# Fitting a minibinder to a DUF4224 protein

The surface this binder covers is mostly helical, with small alanines set among larger aliphatic, aromatic and charged side chains. It belongs to a DUF4224 domain-containing protein from unclassified Betaproteobacteria.

Target sequence: MAAVRTELLPAELESLRRLTLGTAKRRIPAEHGAKLVRCGFAKDQAGVLIITIRGHAKLAFEITRSSWFATPV

Starting minibinder, 87 residues with three helices: SIEEIEKEIQKIFEAPVPEEDINDESAPGLKAAIISRLEKLIKLLKKLIKAIRKSNLSKKEKRRKIKRLRKMIKNRKMHLKRIKAMN

All structures and binding changes here come from computation, not from laboratory measurement. Each mutant is made from, and compared with, the parent, meaning the best design so far. Target residues are always introduced as such; all others are the binder's.

## Helix 2 and the target's aromatic rings

What does L38I, in helix 2, do to binding?

Prediction: Computed binding goes down sharply. L38 rests against target F61 in the parent, while the mutant cannot be placed reliably on the target. Isoleucine branches closer to the backbone than leucine, so shape may matter here as well as hydrophobicity.

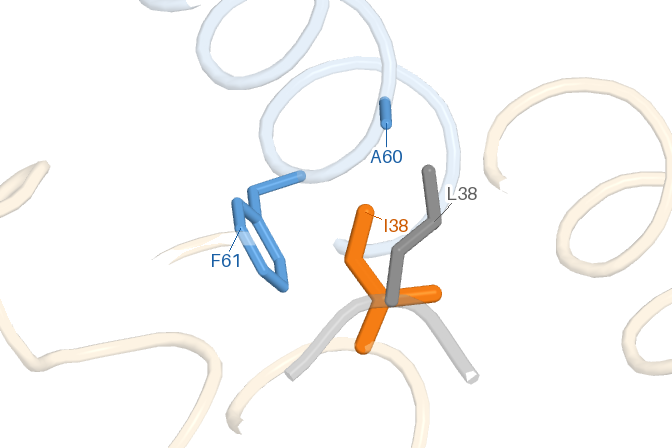
L38I beside target A60 and F61, with the old side chain gray, the new one orange and target residues blue. These views use one predicted model apiece and draw its polar contacts as dashes; the description keeps to bonds found in a majority of the models.

How does the same swap fare farther along the helix, as L45I?

Prediction: It is expected to weaken binding. L45 grazes target W68, whereas I45 makes no lasting target contact. So faint a contact may not be the whole explanation, and isoleucine's lower preference for helices could contribute.

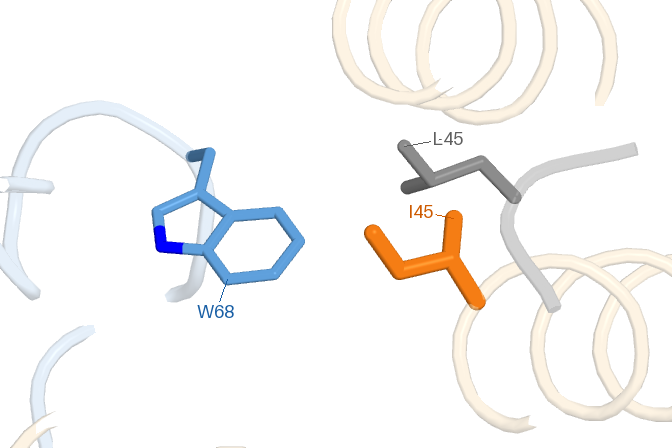
L45I near target W68.

## The loop after helix 1

What follows from V17I?

Prediction: Computed binding goes up, and this mutant becomes the parent. V17 has no consistent partner on the target, but I17 lies against target R54, A57 and K58. The extra carbon probably lets it reach the alanine and the nonpolar stems of the two charged side chains.

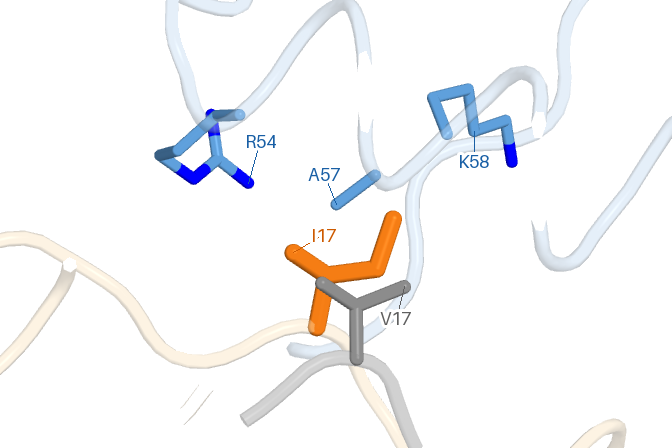
V17I with target R54, A57 and K58.

## Helices 2 and 3 around target H56 and A60

How does H79F, in helix 3, affect binding?

Prediction: A large drop in computed binding follows. Both rings touch target L59 and A60, but phenylalanine cannot keep histidine's hydrogen bond to target H56. R82 also loses its hydrogen bond to the backbone of target T20, and I83 leaves target I53. In this parent, new contacts by F13 and R76 apparently do not compensate.

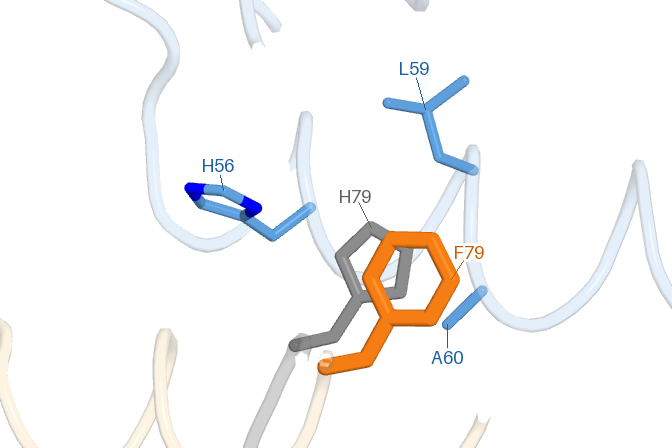
H79F with target H56, L59 and A60.

What happens when K31D and M86T come together?

Prediction: The pair is predicted to weaken binding greatly. K31 and M86 both lean on target I53 in the parent, and the mutant has no dependable bound arrangement. Shorter, polar side chains may cover that isoleucine poorly, though neither change is tested alone.

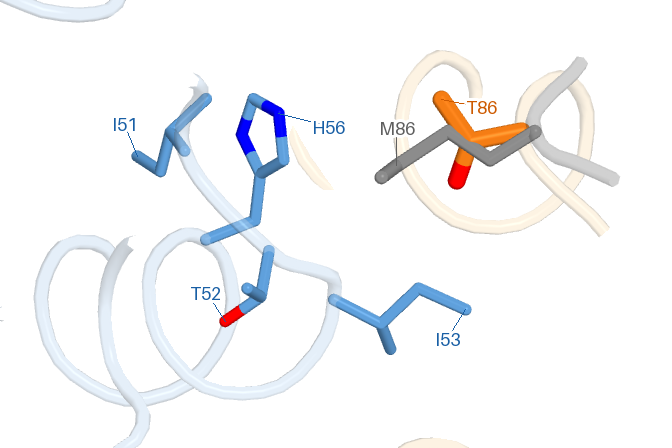
M86T with target I51, T52, I53 and H56.

What about R37F combined with H79F?

Prediction: Computed binding falls steeply. In the parent, R37 lies against target F61 and H79 hydrogen-bonds to target H56. The mutant's placement is too uncertain to show what either new ring does, and since H79F alone is already costly, the effect of R37F is unclear.

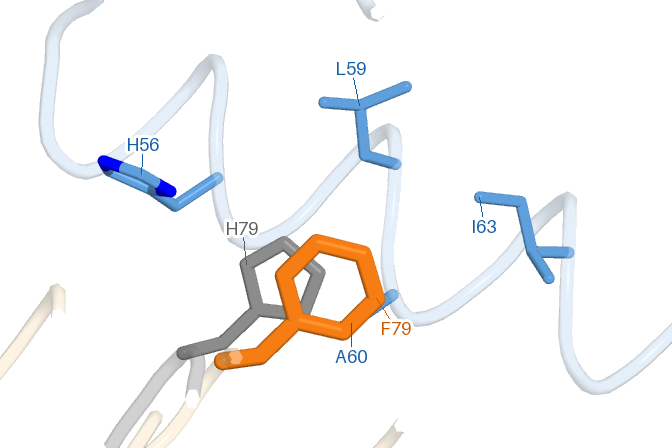
H79F with target H56, L59, A60 and I63.

Which way does L38Y move binding?

Prediction: Computed binding goes far down. L38 now touches target A60 and F61, and no trustworthy complex emerges with tyrosine. Its larger ring and hydroxyl may not fit, which, with L38I, suggests a site matched to leucine's shape.

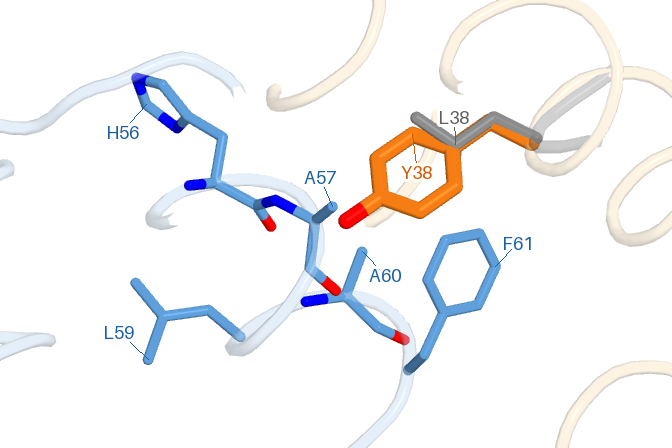
L38Y laid onto the parent's pose, near target A57, A60 and F61.

What do L69N and R76G do together?

Prediction: They are expected to weaken binding. L69 touches target W68, and R76 both contacts target A60 and hydrogen-bonds to its backbone. Neither replacement stays in contact with the target. Glycine may also loosen helix 3, but the two effects cannot be separated.

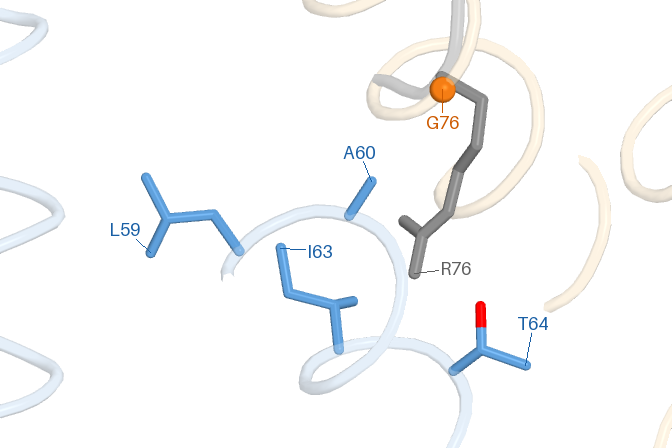
R76G with target L59, A60, I63 and T64.

How does R76L fare alongside H79F?

Prediction: This pair is predicted to strengthen binding, and both changes pass into the parent. The hydrogen bonds to target A60 and H56 disappear. Instead, L76 covers target A60 and T64, and F79 reaches target I63 as well as L59 and A60. Given how H79F fares with R76 present, the ring seems to depend on its neighbor one turn away, perhaps because leucine completes a nonpolar patch.

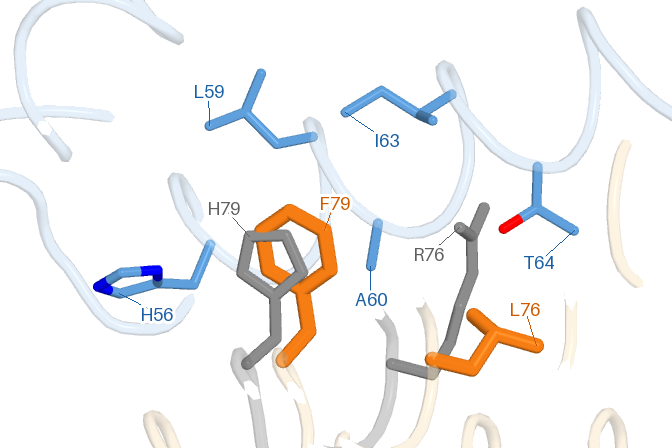
H79F and R76L with target H56, L59, A60, I63 and T64.

## The loops and the face of helix 3

What is the effect of I17W with M86L?

Prediction: Computed binding drops a long way. W17 keeps isoleucine's contacts with target A57, K58 and F61 and adds target V4. L86 holds target I53 but lets go of target T52 and H56. I12 and R37 also leave target F61, so the bulky indole may displace its neighbors, although either change could be responsible.

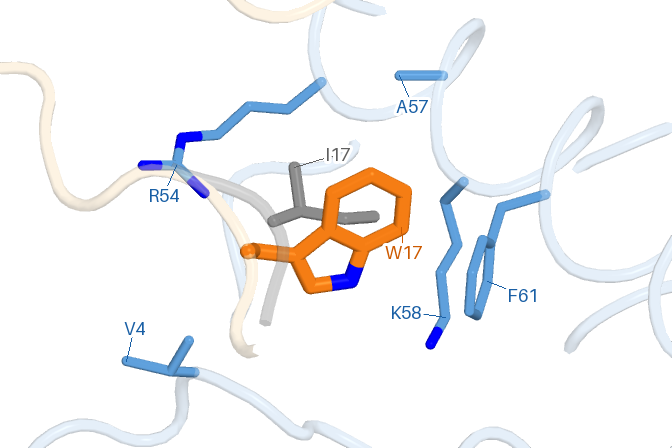
I17W with target V4, A57, K58 and F61.

How does binding respond to M72K plus I83V?

Prediction: It is predicted to weaken substantially. K72 meets target T64, S67 and W68 just as methionine does, while V83 only brushes target I53 and H56, where I83 sits firmly against the histidine. Partly burying a charge and shortening a nonpolar side chain are both plausible costs.

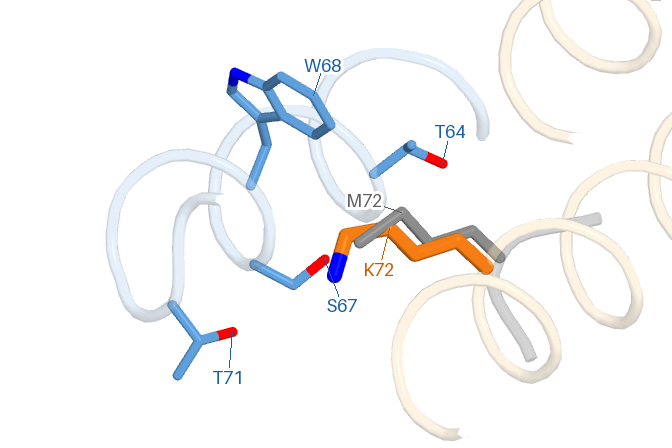
M72K with target T64, S67 and W68.

What does F79L do on its own?

Prediction: Computed binding goes down markedly. F79 spans target L59, A60 and I63, but leucine retains only the alanine. Hydrophobicity alone seems insufficient here, and the breadth of a ring probably matters.

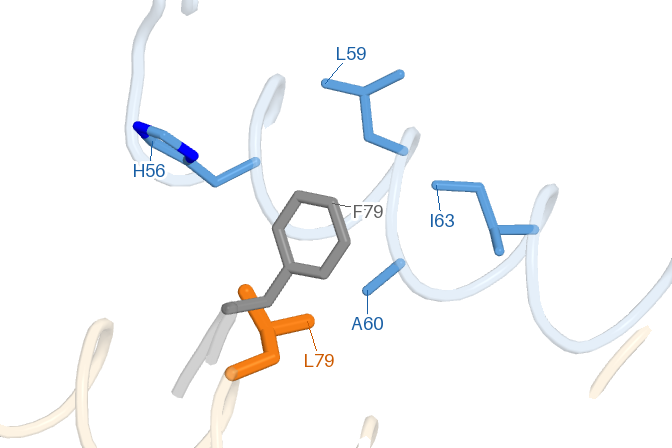
F79L with target H56, L59, A60 and I63.

## Helix 1 and position 79

What comes of Q10E together with A15L?

Prediction: Computed binding rises, and the parent takes on both changes. Q10 only skims target F69, whereas E10 lies against target W68 and F69 and hydrogen-bonds to the tryptophan. A carboxylate is a good acceptor for such a bond. L15 lightly touches target R5, where alanine has no regular contact, and the I17 backbone gains a hydrogen bond to target R54. The contacts point toward E10, but neither change is isolated.

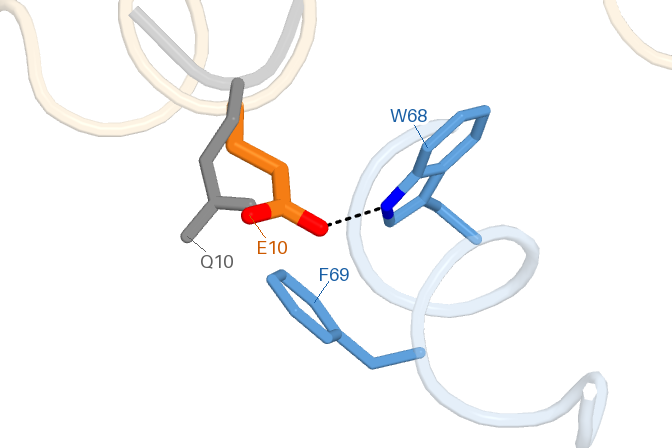
Q10E with target W68 and F69.

How do E14D and F79Y compare with this parent?

Prediction: Computed binding is essentially unchanged, so the parent stays. Y79 touches target H56, L59, A60 and I63, as F79 now does, suggesting room for a hydroxyl. D14 keeps glutamate's faint contact with target R5 and loses an equally faint one with target R65.

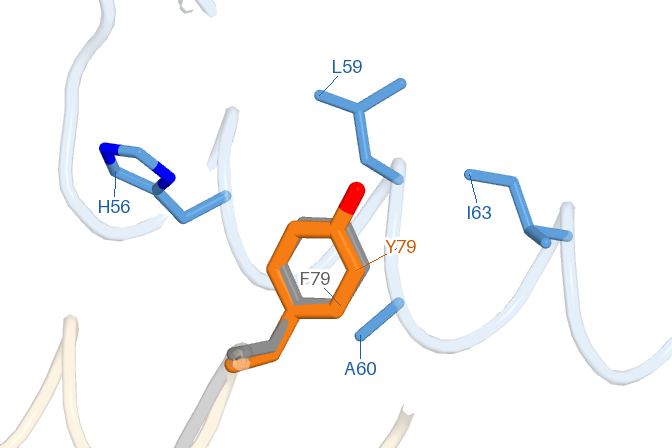
F79Y with target H56, L59, A60 and I63.

What if F79Y is paired with E10W instead?

Prediction: This mutant is expected to bind more weakly. W10 still touches target F69 but loses both the packing and the hydrogen bond with target W68, while Y79 slips off target H56. Since the previous mutant tolerates tyrosine, E10W is the likelier cause.

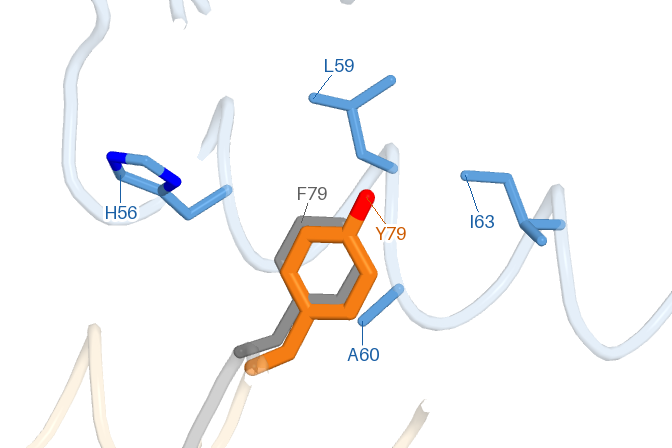
F79Y beside target H56, L59, A60 and I63.

Where does R37A with F79I take binding?

Prediction: Computed binding goes down heavily. A37 scarcely reaches target F61, which R37 lies against. I79 keeps target H56 and A60 but loses target L59 and I63, echoing F79L, and I17 loses much of its hold. Both smaller side chains probably leave nonpolar surface uncovered.

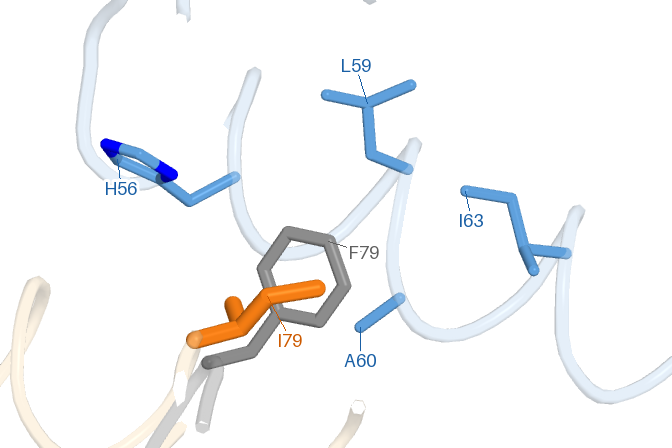
F79I with target H56, L59, A60 and I63.

## Helix 2 along the target's helical face

What results from L45W and N75M?

Prediction: Computed binding goes down. W45 adds target T64 to leucine's contact with target W68, and M75 settles against target I63, which asparagine hardly reaches. However, E10 parts from target W68, and I17 loses its backbone hydrogen bond to target R54. The added bulk may gain local packing at the expense of contacts elsewhere.

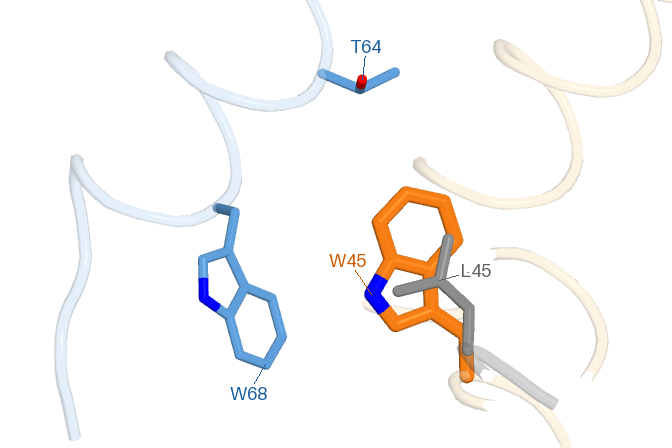
L45W with target T64 and W68.

How does E14D fare with I34Y?

Prediction: Together they are predicted to weaken binding. D14 loses glutamate's light contacts. Y34 touches target I53, R54 and A57 as isoleucine does, but I17 loses target A57 and its hydrogen bond to target R54, and I12 leaves target F61. With E14D tolerated in an earlier pair, crowding by tyrosine is the more plausible explanation.

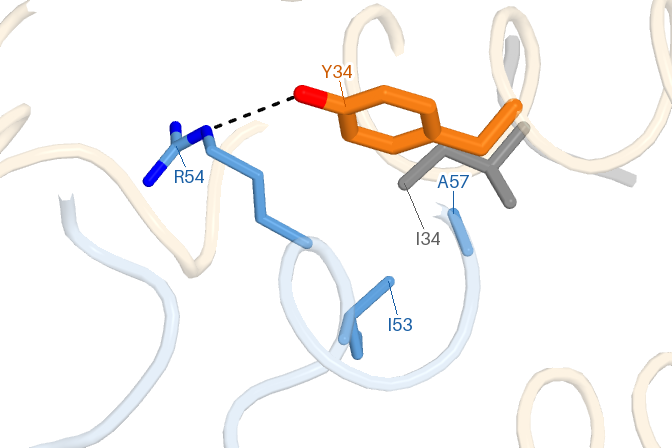
I34Y with target I53, R54 and A57.

## The whole interface

The best design carries Q10E, A15L, V17I, R76L and H79F. Its computed binding is far above that of the starting design, and its interface is modelled with confidence.

Final sequence: SIEEIEKEIEKIFELPIPEEDINDESAPGLKAAIISRLEKLIKLLKKLIKAIRKSNLSKKEKRRKIKRLRKMIKNLKMFLKRIKAMN

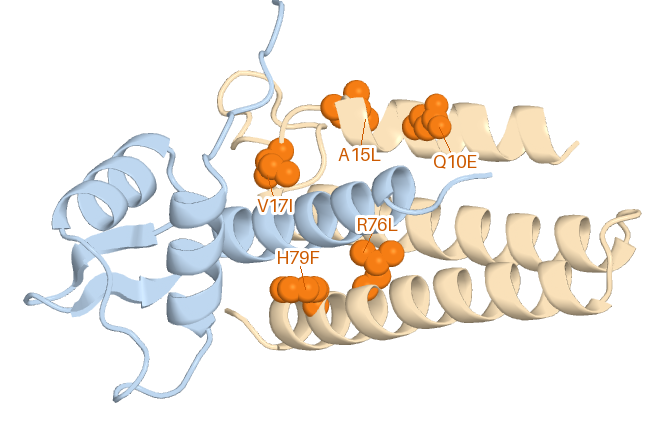
The final complex, with the target pale blue, the binder pale orange and side chains that differ from the start as orange spheres.

The predictions favor a closely fitted nonpolar face. I17 and I34 cover the region around target R54 and A57, while I12, R37, L38 and L41 surround target F61. Target W68 is enclosed by side chains including I9, F13, L45, L48 and M72. On helix 3, the favored pairing is leucine at 76 with an aromatic ring at 79, either phenylalanine or apparently tyrosine, spread over target L59, A60 and I63. Polar contacts flank this face: E10 hydrogen-bonds to target W68, and target R54 engages the backbone of I17 and P18 and forms a salt bridge with E19.

The predictions disfavor isoleucine or tyrosine at 38, isoleucine at 45, an aliphatic side chain at 79, and F79 while R76 remains. Less certainly, because the changes come in pairs, they also argue against large rings at 10, 17, 34 and 45, a charge at 72, glycine at 76, and shorter side chains at 31, 37, 83 and 86.